Reading an antibody interface on a thioesterase-like protein

The starting design is an antibody Fv that sits mainly on the β-strands of its target, a fluoroacetyl-CoA-specific thioesterase-like domain-containing protein from an Actinomycetes bacterium. All structures and binding effects described here come from computation, not experiment.

Target sequence: MTTRPSVGDRVVHEVTVTQEMTARLFDREIHPVYGTAWMVRHVEEAGRLLVEPYLGPDEDATGYRIEMSHRRAARVGDRLRVVAQVVAVDARGCTAHVEVWGEHGMVGRGVFVQRYVPRGALGGAPTEAGAGTPRRETGEGT

Starting design: VH: QVQLQQPGAELVKPGASVKLSCKASGYTFTSHYIHWVKQRPGHGLEWIGEIDPKKGKANYNEKIQKKATLTADKSSSTAFMQLSSLTSEDSAVYYCARDLLVYDLGVWGAGTTVTVSS VL: DILLTQSPAILSVSPGERVSFSCRASQSVDGDVHWYQQRTNGSPRLLIKYTNQLLSGIPSRFSGSGSGTDFTLSINSVESEDIANYYCQQGNGFTSTFGSGTKLEIK

The two are predicted to dock like this:
């Protein structure tokens, strides 16, 4: 029946901060706390959970805009609750308000927007097994 | 419309246990946490804990003696709080509530009045 | 853990007056304080979420402000239906605390 999320739909994506999730730039640890880049990744994962059940077989979604405030440090071993709630849906995409909560308060807050795209639209070169072979399986009849 | 239904009253003896119910309707039961709040006569609100009905995992107020066990039954869309080893200090109104996003408790039950008396 | 202290315990005002409710946190809380009204024999009712976001259906005479450790609920012009207890609340992702409450009385 529904092919899109509804306003108010909500997911909770729980993660635990690992050593690899600290603030790392240039292949080294800059700060021994939860990195903003990892927060962005976990927000994208929460956003994906909101839309994925509604995607049709020829349809996909991609991140379009993210705005996050990183308000509080979280440490390795801390549990995080990444909460995303749909606030707008239209033919182009889905907008969610997001909050990241740690054991000592809010770690981050923001907005994540996804856009619907045709499946494969973001680069789908054939695999090496198909190198040099056109991906068409049917003759030109149409 | 979103609703949380609670029975109005429970009368129990000291030392007994009681299981309070909170029947949810008007939304997908597993999409939001259910919170429990205690209010003794003439006192303020005290957060007891919350449960994730999807995973069955609960978090409790660590600052108070644990009297409560929170559970949820997906098939009946009902959250439960079992209170054990009851004393007169447990006589209170117990509310269930649903968040809107995180700890913004926008939907409340009418509360169950628990009276512990001999 | 964060303690929320509300003062005063009782506010007595005349109809039409402006009133402000104070909530002070023992540690900084960035915009995650919520405000509730509870009338006698009623369930709590969420008025304001995230410091200053008024819920749909709540009269515009209610407003919220604050940051850090100090938060305020205000009623521009108090009406008789506003007689109630008022509570602030905060939570992290795993625990929550309510304030001690302030009772509003009309003279």
């Amino acid at each position: 029946m529904t092919t899109r999320p509804s306003v108010g739909d909500r997911v909770v994506h729980e993660v635990t901060v690992t050593q690899e999730m600290t603030a790392r730039l240039f292949d080294r640890e800059i700060h021994p706390v939860y990195g903003t880049a990892w927060m962005v990744r976990h927000v994208e994962e929460a956003g994906r959970l909101l839309v994925e059940p509604y995607l049709g077989p020829d349809e996909d979604a991609t991140g379009y805009r993210i705005e996050m405030s990183h308000r509080r440090a979280a440490r390795v071993g801390d549990r995080l609750r990444v909460v995303a709630q749909v606030v707008a849906v239209d033919a182009r995409g889905c907008t969610a308000h997001v909050e990241v909560w740690g054991e000592h308060g809010m770690v981050g807050r923001g907005v994540f927007v996804q856009r619907y795209v045709p499946r494969g639209a973001l680069g789908g070169a054939p695999t090496e097994a198909g190198a040099g072979t056109p991906r068409r399986e049917t003759g030109e009849g149409t | 419309q979103v609703q949380l239904q609670q029975p109005g009253a429970e009368l129990v003896k000291p030392g007994a246990s009681v299981k309070l119910s909170c029947k949810a309707s008007g939304y997908t039961f597993t999409s939001h946490y259910i919170h429990w709040v205690k209010q003794r006569p003439g006192h303020g609100l005290e957060w007891i804990g919350e449960i994730d009905p999807k995973k069955g995992k609960a978090n409790y107020n660590e600052k108070i003696q644990k009297k409560a066990t929170l559970t949820a039954d997906k098939s009946s869309s009902t959250a439960f709080m079992q209170l054990s080893s009851l004393t007169s200090e447990d006589s209170a109104v117990y509310y269930c509530a649903r968040d809107l996003l995180v700890y913004d408790l926008g939907v409340w039950g009418a509360g169950t009045t628990v009276t512990v008396s001999s | 853990d964060i303690l929320l202290t509300q003062s005063p315990a009782i506010l007595s005002v005349s109809p039409g007056e402006r009133v402000s409710f104070s909530c002070r946190a023992s540690q900084s809380v960035d915009g995650d304080v919520h405000w509730y009204q509870q009338r006698t024999n009623g369930s709590p009712r969420l008025l304001i979420k995230y410091t200053n976001q008024l819920l749909s259906g709540i009269p515009s005479r209610f407003s919220g402000s604050g940051s850090g450790t100090d938060f305020t609920l205000s009623i521009n012009s108090v009406e008789s239906e506003d007689i109630a207890n008022y509570y602030c609340q905060q939570g992290n992702g795993f625990t929550s605390t309510f304030g001690s409450g302030t009772k509003l009385e009309i003279k």

Numbering is sequential along each chain. Binder residues carry H: for the heavy chain or L: for the light chain, and unprefixed residues belong to the target.

Arg10 meets the heavy chain, forming a salt bridge with H:Asp99, packing against H:His32 and hydrogen-bonding to the backbones of H:Ser31 and H:Leu101. In CDR-H3, H:Leu101 and H:Val102 cover Val83, Gln85 and Trp101. Arg81 pairs with H:Glu50 and bonds to the backbone of L:Gly93, while L:Phe94 lies across Arg79, Leu80, Arg81, Gly102 and Glu103. Each variant is built on and compared with the current lead, initially this design.

1. L:G93M makes predicted binding weaker. In CDR-L3, L:Gly93 offers Arg81 only a backbone hydrogen bond. Methionine adds a long, flexible side chain that may be hard to accommodate, but the variant has no reliable pose in which to check this.

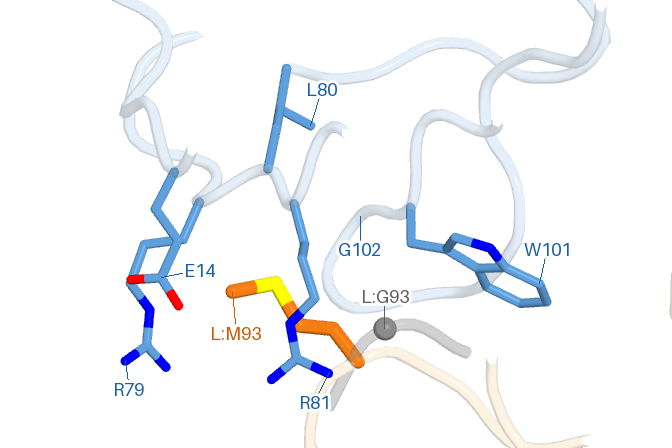
L:G93M near Arg81 and Trp101, with the old side chain in gray, the new one in orange and target residues in blue. These views use one predicted model apiece and draw its polar contacts as dashes; the text counts only contacts that most of the models share.

2. With H:H32D, the modelled interface deteriorates. The CDR-H1 histidine packs against Arg10, and the aspartate variant cannot be placed with confidence. A negative charge might seem a natural partner for arginine, but it probably does not replace the flat surface of a ring.

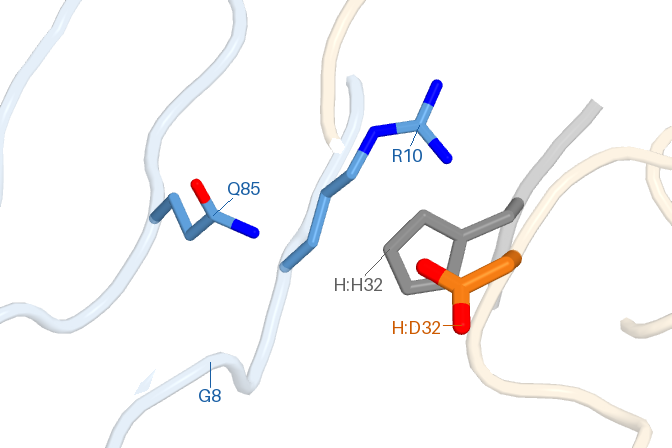
H:H32D with Gly8, Arg10 and Gln85.

3. Together, H:D99P and L:F94G are predicted to destabilize the complex. Proline removes the charge that pairs with Arg10, and glycine removes the ring lying over Arg81 and its neighbors. No dependable pose emerges, and either loss could be responsible.

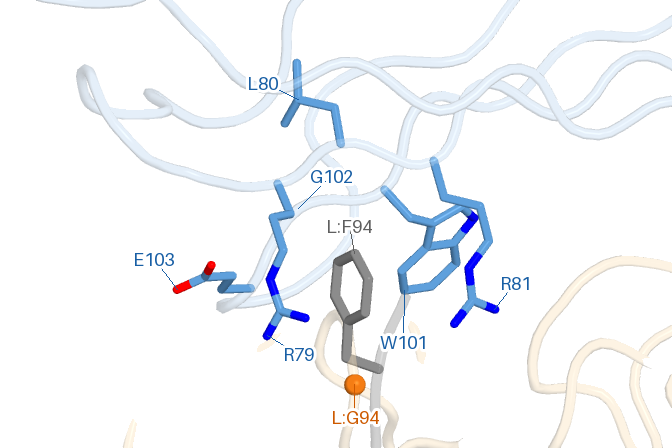
L:F94G beside Arg79, Leu80, Arg81, Gly102 and Glu103.

4. The pair L:Y50K and L:G93Y gives a weaker modelled interaction. L:Tyr50 in CDR-L2 only grazes Glu99, and the uncertain pose gives no evidence that lysine pairs with it. Tyrosine at L:93 again adds bulk beside Arg81, although its effect cannot be separated from that of the lysine.

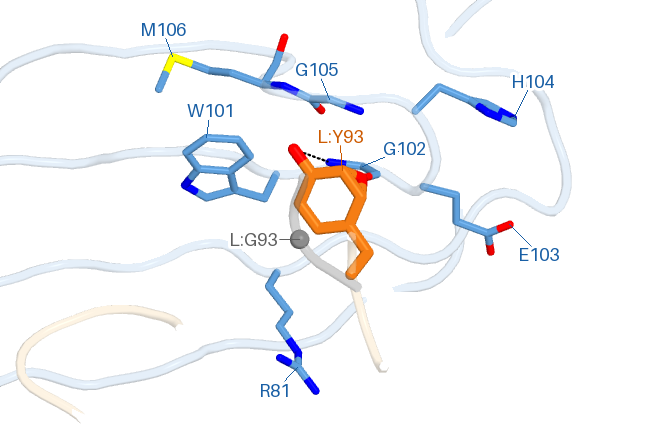
L:G93Y with Arg81 and the stretch from Trp101 to Met106.

5. Combining L:S28W with L:N92Y is predicted to be damaging. L:Ser28 in CDR-L1 has no lasting contact, and L:Asn92 only brushes the turn from Trp101 to Gly105. Large rings could in principle fill such gaps, but the placement is too uncertain to explain the result.

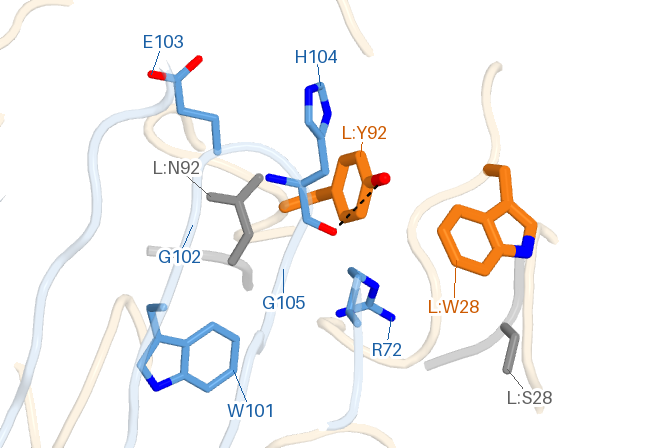
L:N92Y and L:S28W near Arg72 and the stretch from Trp101 to Gly105.

6. H:H32Y makes predicted binding much stronger. Tyrosine keeps the packing on Arg10 and adds hydrogen bonds to Gln85 and the backbone of Gly8, while L:Asn92 comes to rest on His104. The likely advantage is a ring that still covers the arginine and now carries a hydroxyl out to further partners. This variant becomes the current lead.

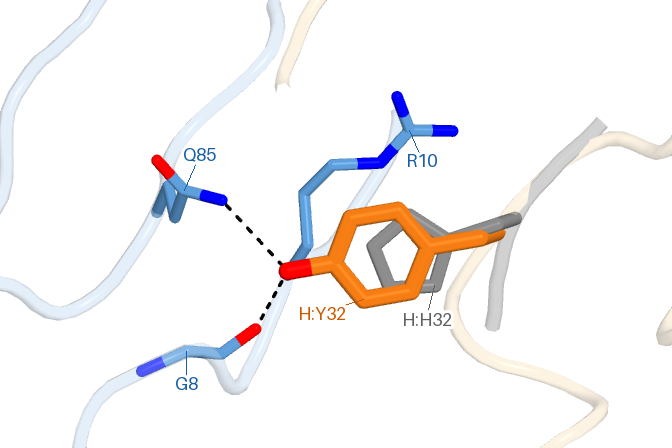
H:H32Y with Gly8, Arg10 and Gln85.

7. The modelled interface deteriorates sharply with H:Y103I and L:N92R. H:Tyr103 has only marginal contact with Arg81, whereas L:Asn92 in the current lead bonds to the Glu103 backbone and packs on Glu103 and His104. Arginine may be too long for that fit, or isoleucine may disturb CDR-H3. Without a trustworthy pose, the cause stays open.

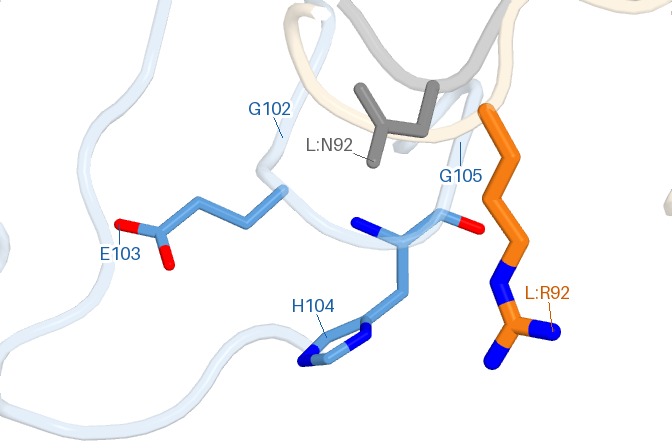
L:N92R near Glu103 and His104, with the variant laid onto the earlier design's pose.

8. Predicted binding is weaker with H:Y32K and H:L100V. Lysine keeps the bond to the Gly8 backbone but loses the Arg10 packing and the Gln85 bond, and it brings a positive charge near an arginine. The backbone bond from H:100 to Gln85 also goes, as does that from H:Ser31 to Arg10. Keeping the Gly8 bond seems insufficient to offset these combined losses.

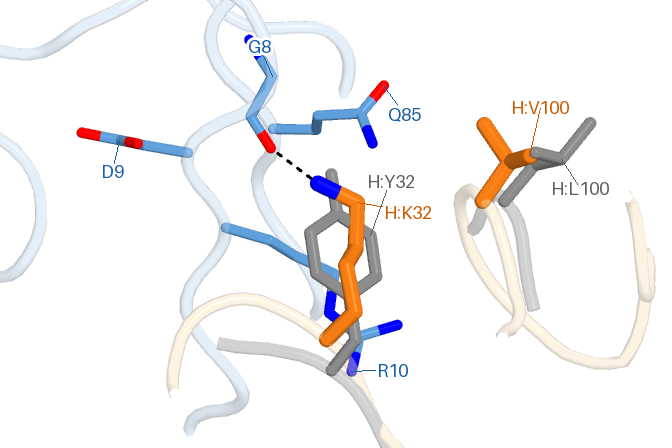
H:Y32K and H:L100V with Gly8, Asp9, Arg10 and Gln85.

9. H:V102L with L:V29N is predicted to stabilize the complex. Leucine stays on Trp101 but leaves Val83. L:Val29 hardly reaches Arg72, whereas asparagine packs on Gly105 and forms a backbone-to-backbone hydrogen bond with Met106. Nearby, the L:Ser28 backbone bonds to Arg72, and L:Asp32 trades Trp101 packing for a salt bridge with Arg109. Better seating of CDR-L1 plausibly outweighs the lost bonds from H:Tyr32 to Gln85 and L:Tyr50 to Glu99, though neither mutation is tested alone. Both pass into the current lead.

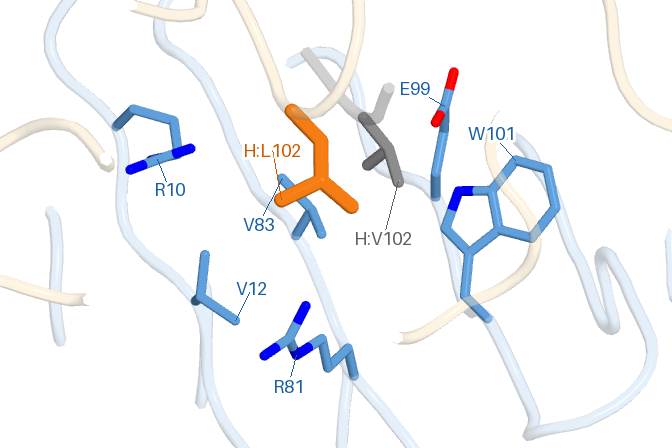
H:V102L near Val83, Glu99 and Trp101.

10. With H:Y32D and L:Y50F, the modelled interaction gets much weaker. Aspartate does form a salt bridge with Arg10, but the ring packing and Gly8 bond disappear, along with backbone bonds from H:Ser31, H:Leu100 and L:Asp30. Phenylalanine loses the faint contacts of L:Tyr50 with Glu99 and Arg109. Read alongside variant 2, this suggests that charge pairing is a poor substitute for a ring at H:32.

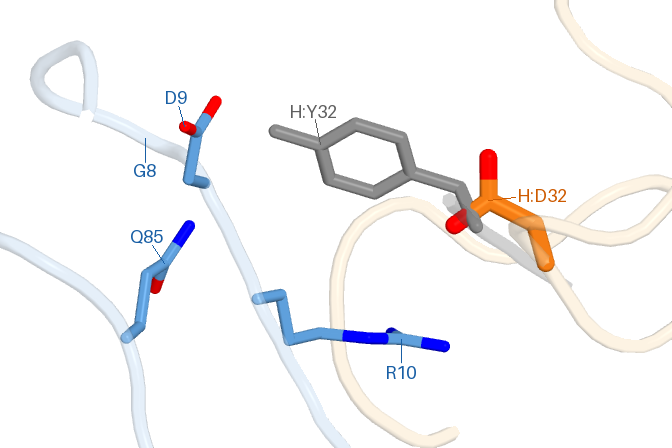
H:Y32D with Gly8, Asp9, Arg10 and Gln85.

11. L:F94V is predicted to be damaging. Phenylalanine spans Arg79 to Arg81 and reaches Gly102 and Glu103, while valine scarcely meets Arg81. Contacts gained elsewhere, including H:Leu101 on His97, do not compensate. Hydrophobicity alone appears insufficient here, since the site also calls for a broad side chain with reach.

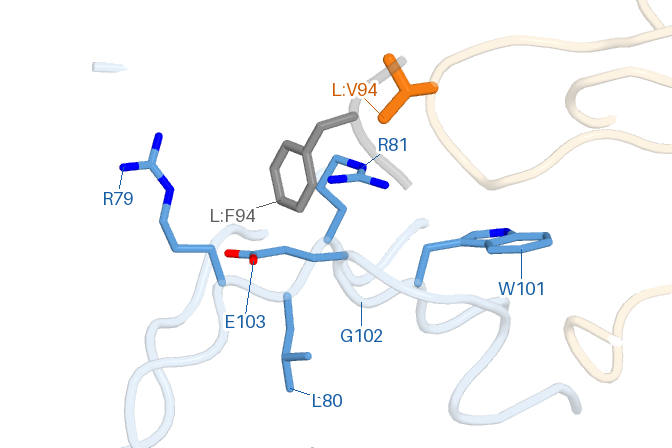
L:F94V beside Arg79, Leu80, Arg81, Gly102 and Glu103.

12. L:G93W plus L:F94M weakens predicted binding. Tryptophan takes over much of the former phenylalanine patch and touches Trp101, but the backbone bond to Arg81 is lost. Methionine packs only on Arg81, and H:Leu101 leaves Val83. Moving the ring one position along the loop apparently fails to reproduce the original fit.

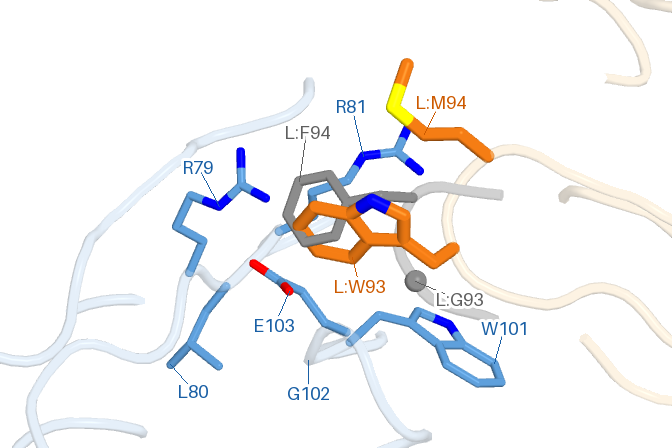
L:G93W and L:F94M with Arg79, Arg81, Trp101 and Glu103.

13. The modelled interface improves greatly with L:D30G and L:G93P. Glycine gives up the salt bridge of L:Asp30 with Arg72 and its backbone bond to Arg71. Proline keeps the backbone bond to Arg81 and adds packing on Arg81, Val83 and Trp101. Its compact ring may fill this space while stiffening the loop. The pose also shifts: H:Ser31 moves from Arg10 to Gly8 and Asp9, and H:Tyr32 loses its Gly8 bond. The gain belongs to the pair, and both are carried into the current lead.

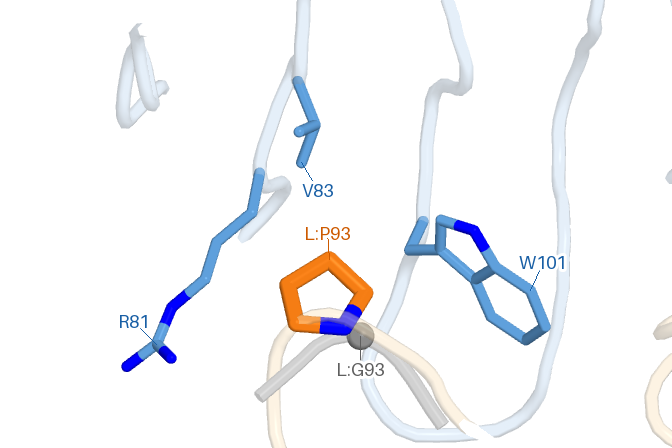
L:G93P with Arg81, Val83 and Trp101, with the old binder laid onto the new pose.

14. L:N92R and L:F94W are predicted to destabilize the complex. Arginine packs on Glu103 and His104 in place of the asparagine's contact with Trp101. Tryptophan retains Arg81 and Glu103 and reaches Arg79, but loses Trp101 and Gly102. The binder shifts, returning H:Ser31 to Arg10. The larger side chains seem to draw CDR-L3 off Trp101.

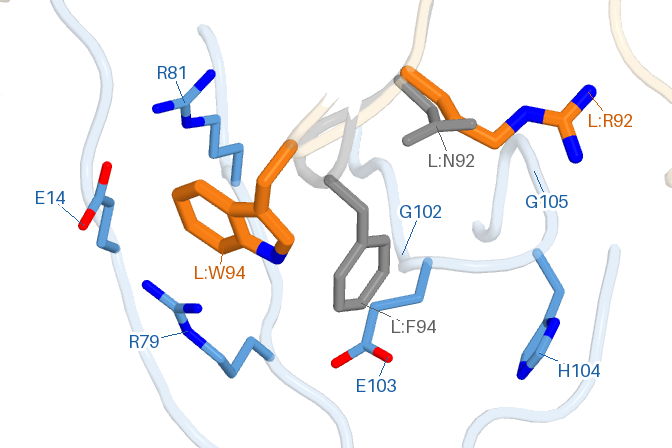
L:F94W and L:N92R near Arg79, Arg81, Glu103 and His104, with the old binder laid onto the new pose.

15. Reverting with H:L102V and L:P93G makes predicted binding much weaker. In the current lead, H:Leu102 packs on Arg10, Val83, Gln85, His97 and Glu99, and its backbone bonds to Gln85. Valine reaches only Val83 and Trp101. Glycine keeps the Arg81 bond but none of the proline's packing. The pose moves, and a regained salt bridge from H:Glu50 to Arg81 does not rescue it, suggesting that the lost packing matters more.

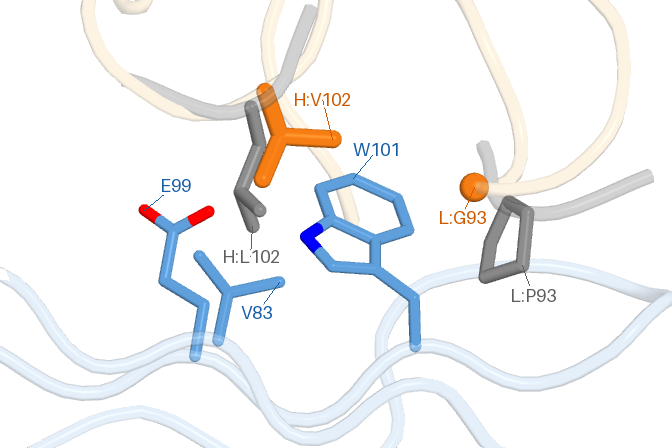
H:L102V and L:P93G with Val83, Glu99 and Trp101, with the old binder laid onto the new pose.

16. With L:P93F alone, the modelled interaction gets much weaker. Phenylalanine packs on Arg79, Arg81, Gly102 and Glu103, but gives up Val83, Trp101 and the backbone bond to Arg81. H:Ser31 also leaves Gly8 and Asp9. This isolates L:93 and suggests that proline's compact shape and backbone geometry count for more than added hydrophobic bulk.

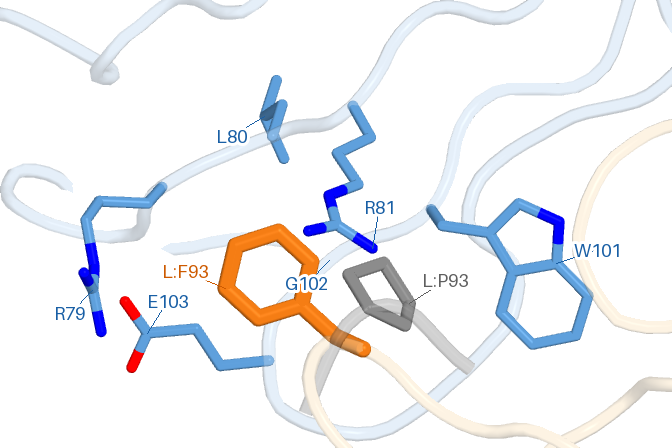
L:P93F near Arg79, Arg81, Trp101 and Glu103, with the old binder laid onto the new pose.

The best design overall is variant 13, which carries H:H32Y, H:V102L, L:V29N, L:D30G and L:G93P. Its predicted binding is much stronger than that of the starting design, and its interface is modelled with confidence.

Final design: VH: QVQLQQPGAELVKPGASVKLSCKASGYTFTSYYIHWVKQRPGHGLEWIGEIDPKKGKANYNEKIQKKATLTADKSSSTAFMQLSSLTSEDSAVYYCARDLLLYDLGVWGAGTTVTVSS VL: DILLTQSPAILSVSPGERVSFSCRASQSNGGDVHWYQQRTNGSPRLLIKYTNQLLSGIPSRFSGSGSGTDFTLSINSVESEDIANYYCQQGNPFTSTFGSGTKLEIK

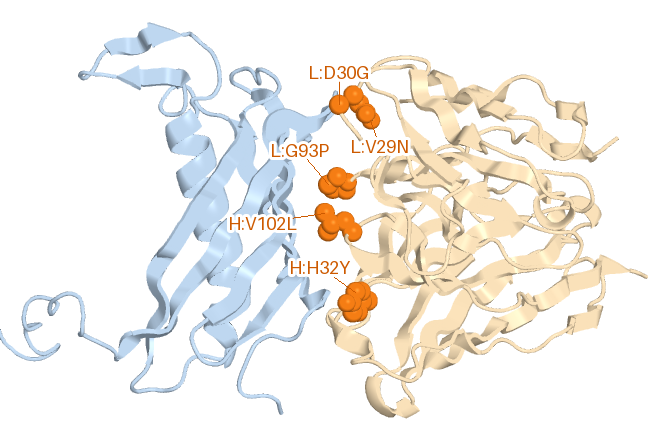
The whole final complex, with the target in pale blue, the binder in pale orange and side chains that differ from the start as orange spheres.

For this target, the predictions favor close packing across the strands, centered on Arg81, Val83 and Trp101. Compact proline at L:93 and phenylalanine at L:94 cover this patch, and leucines at H:101 and H:102 extend the packing to Gln85 and His97. Tyrosine is the preferred residue tried at H:32, where it finally rests on Val7 and Gly8. Asparagines at L:29 and L:92 flank Trp101, with the L:29 backbone bonding to Met106. Salt bridges join H:Asp99 to Arg10, H:Lys54 to Asp9 and L:Asp32 to Arg109, though none is tested in isolation.

The predictions disfavor long or aromatic side chains at L:93, a smaller residue at L:94, and aspartate at H:32. Lysine at H:32, bulky residues at L:92 and tryptophan at L:94 also fare poorly, but appear only in paired mutations. A new salt bridge or a larger side chain is not expected to help when it costs the existing packing and backbone hydrogen bonds.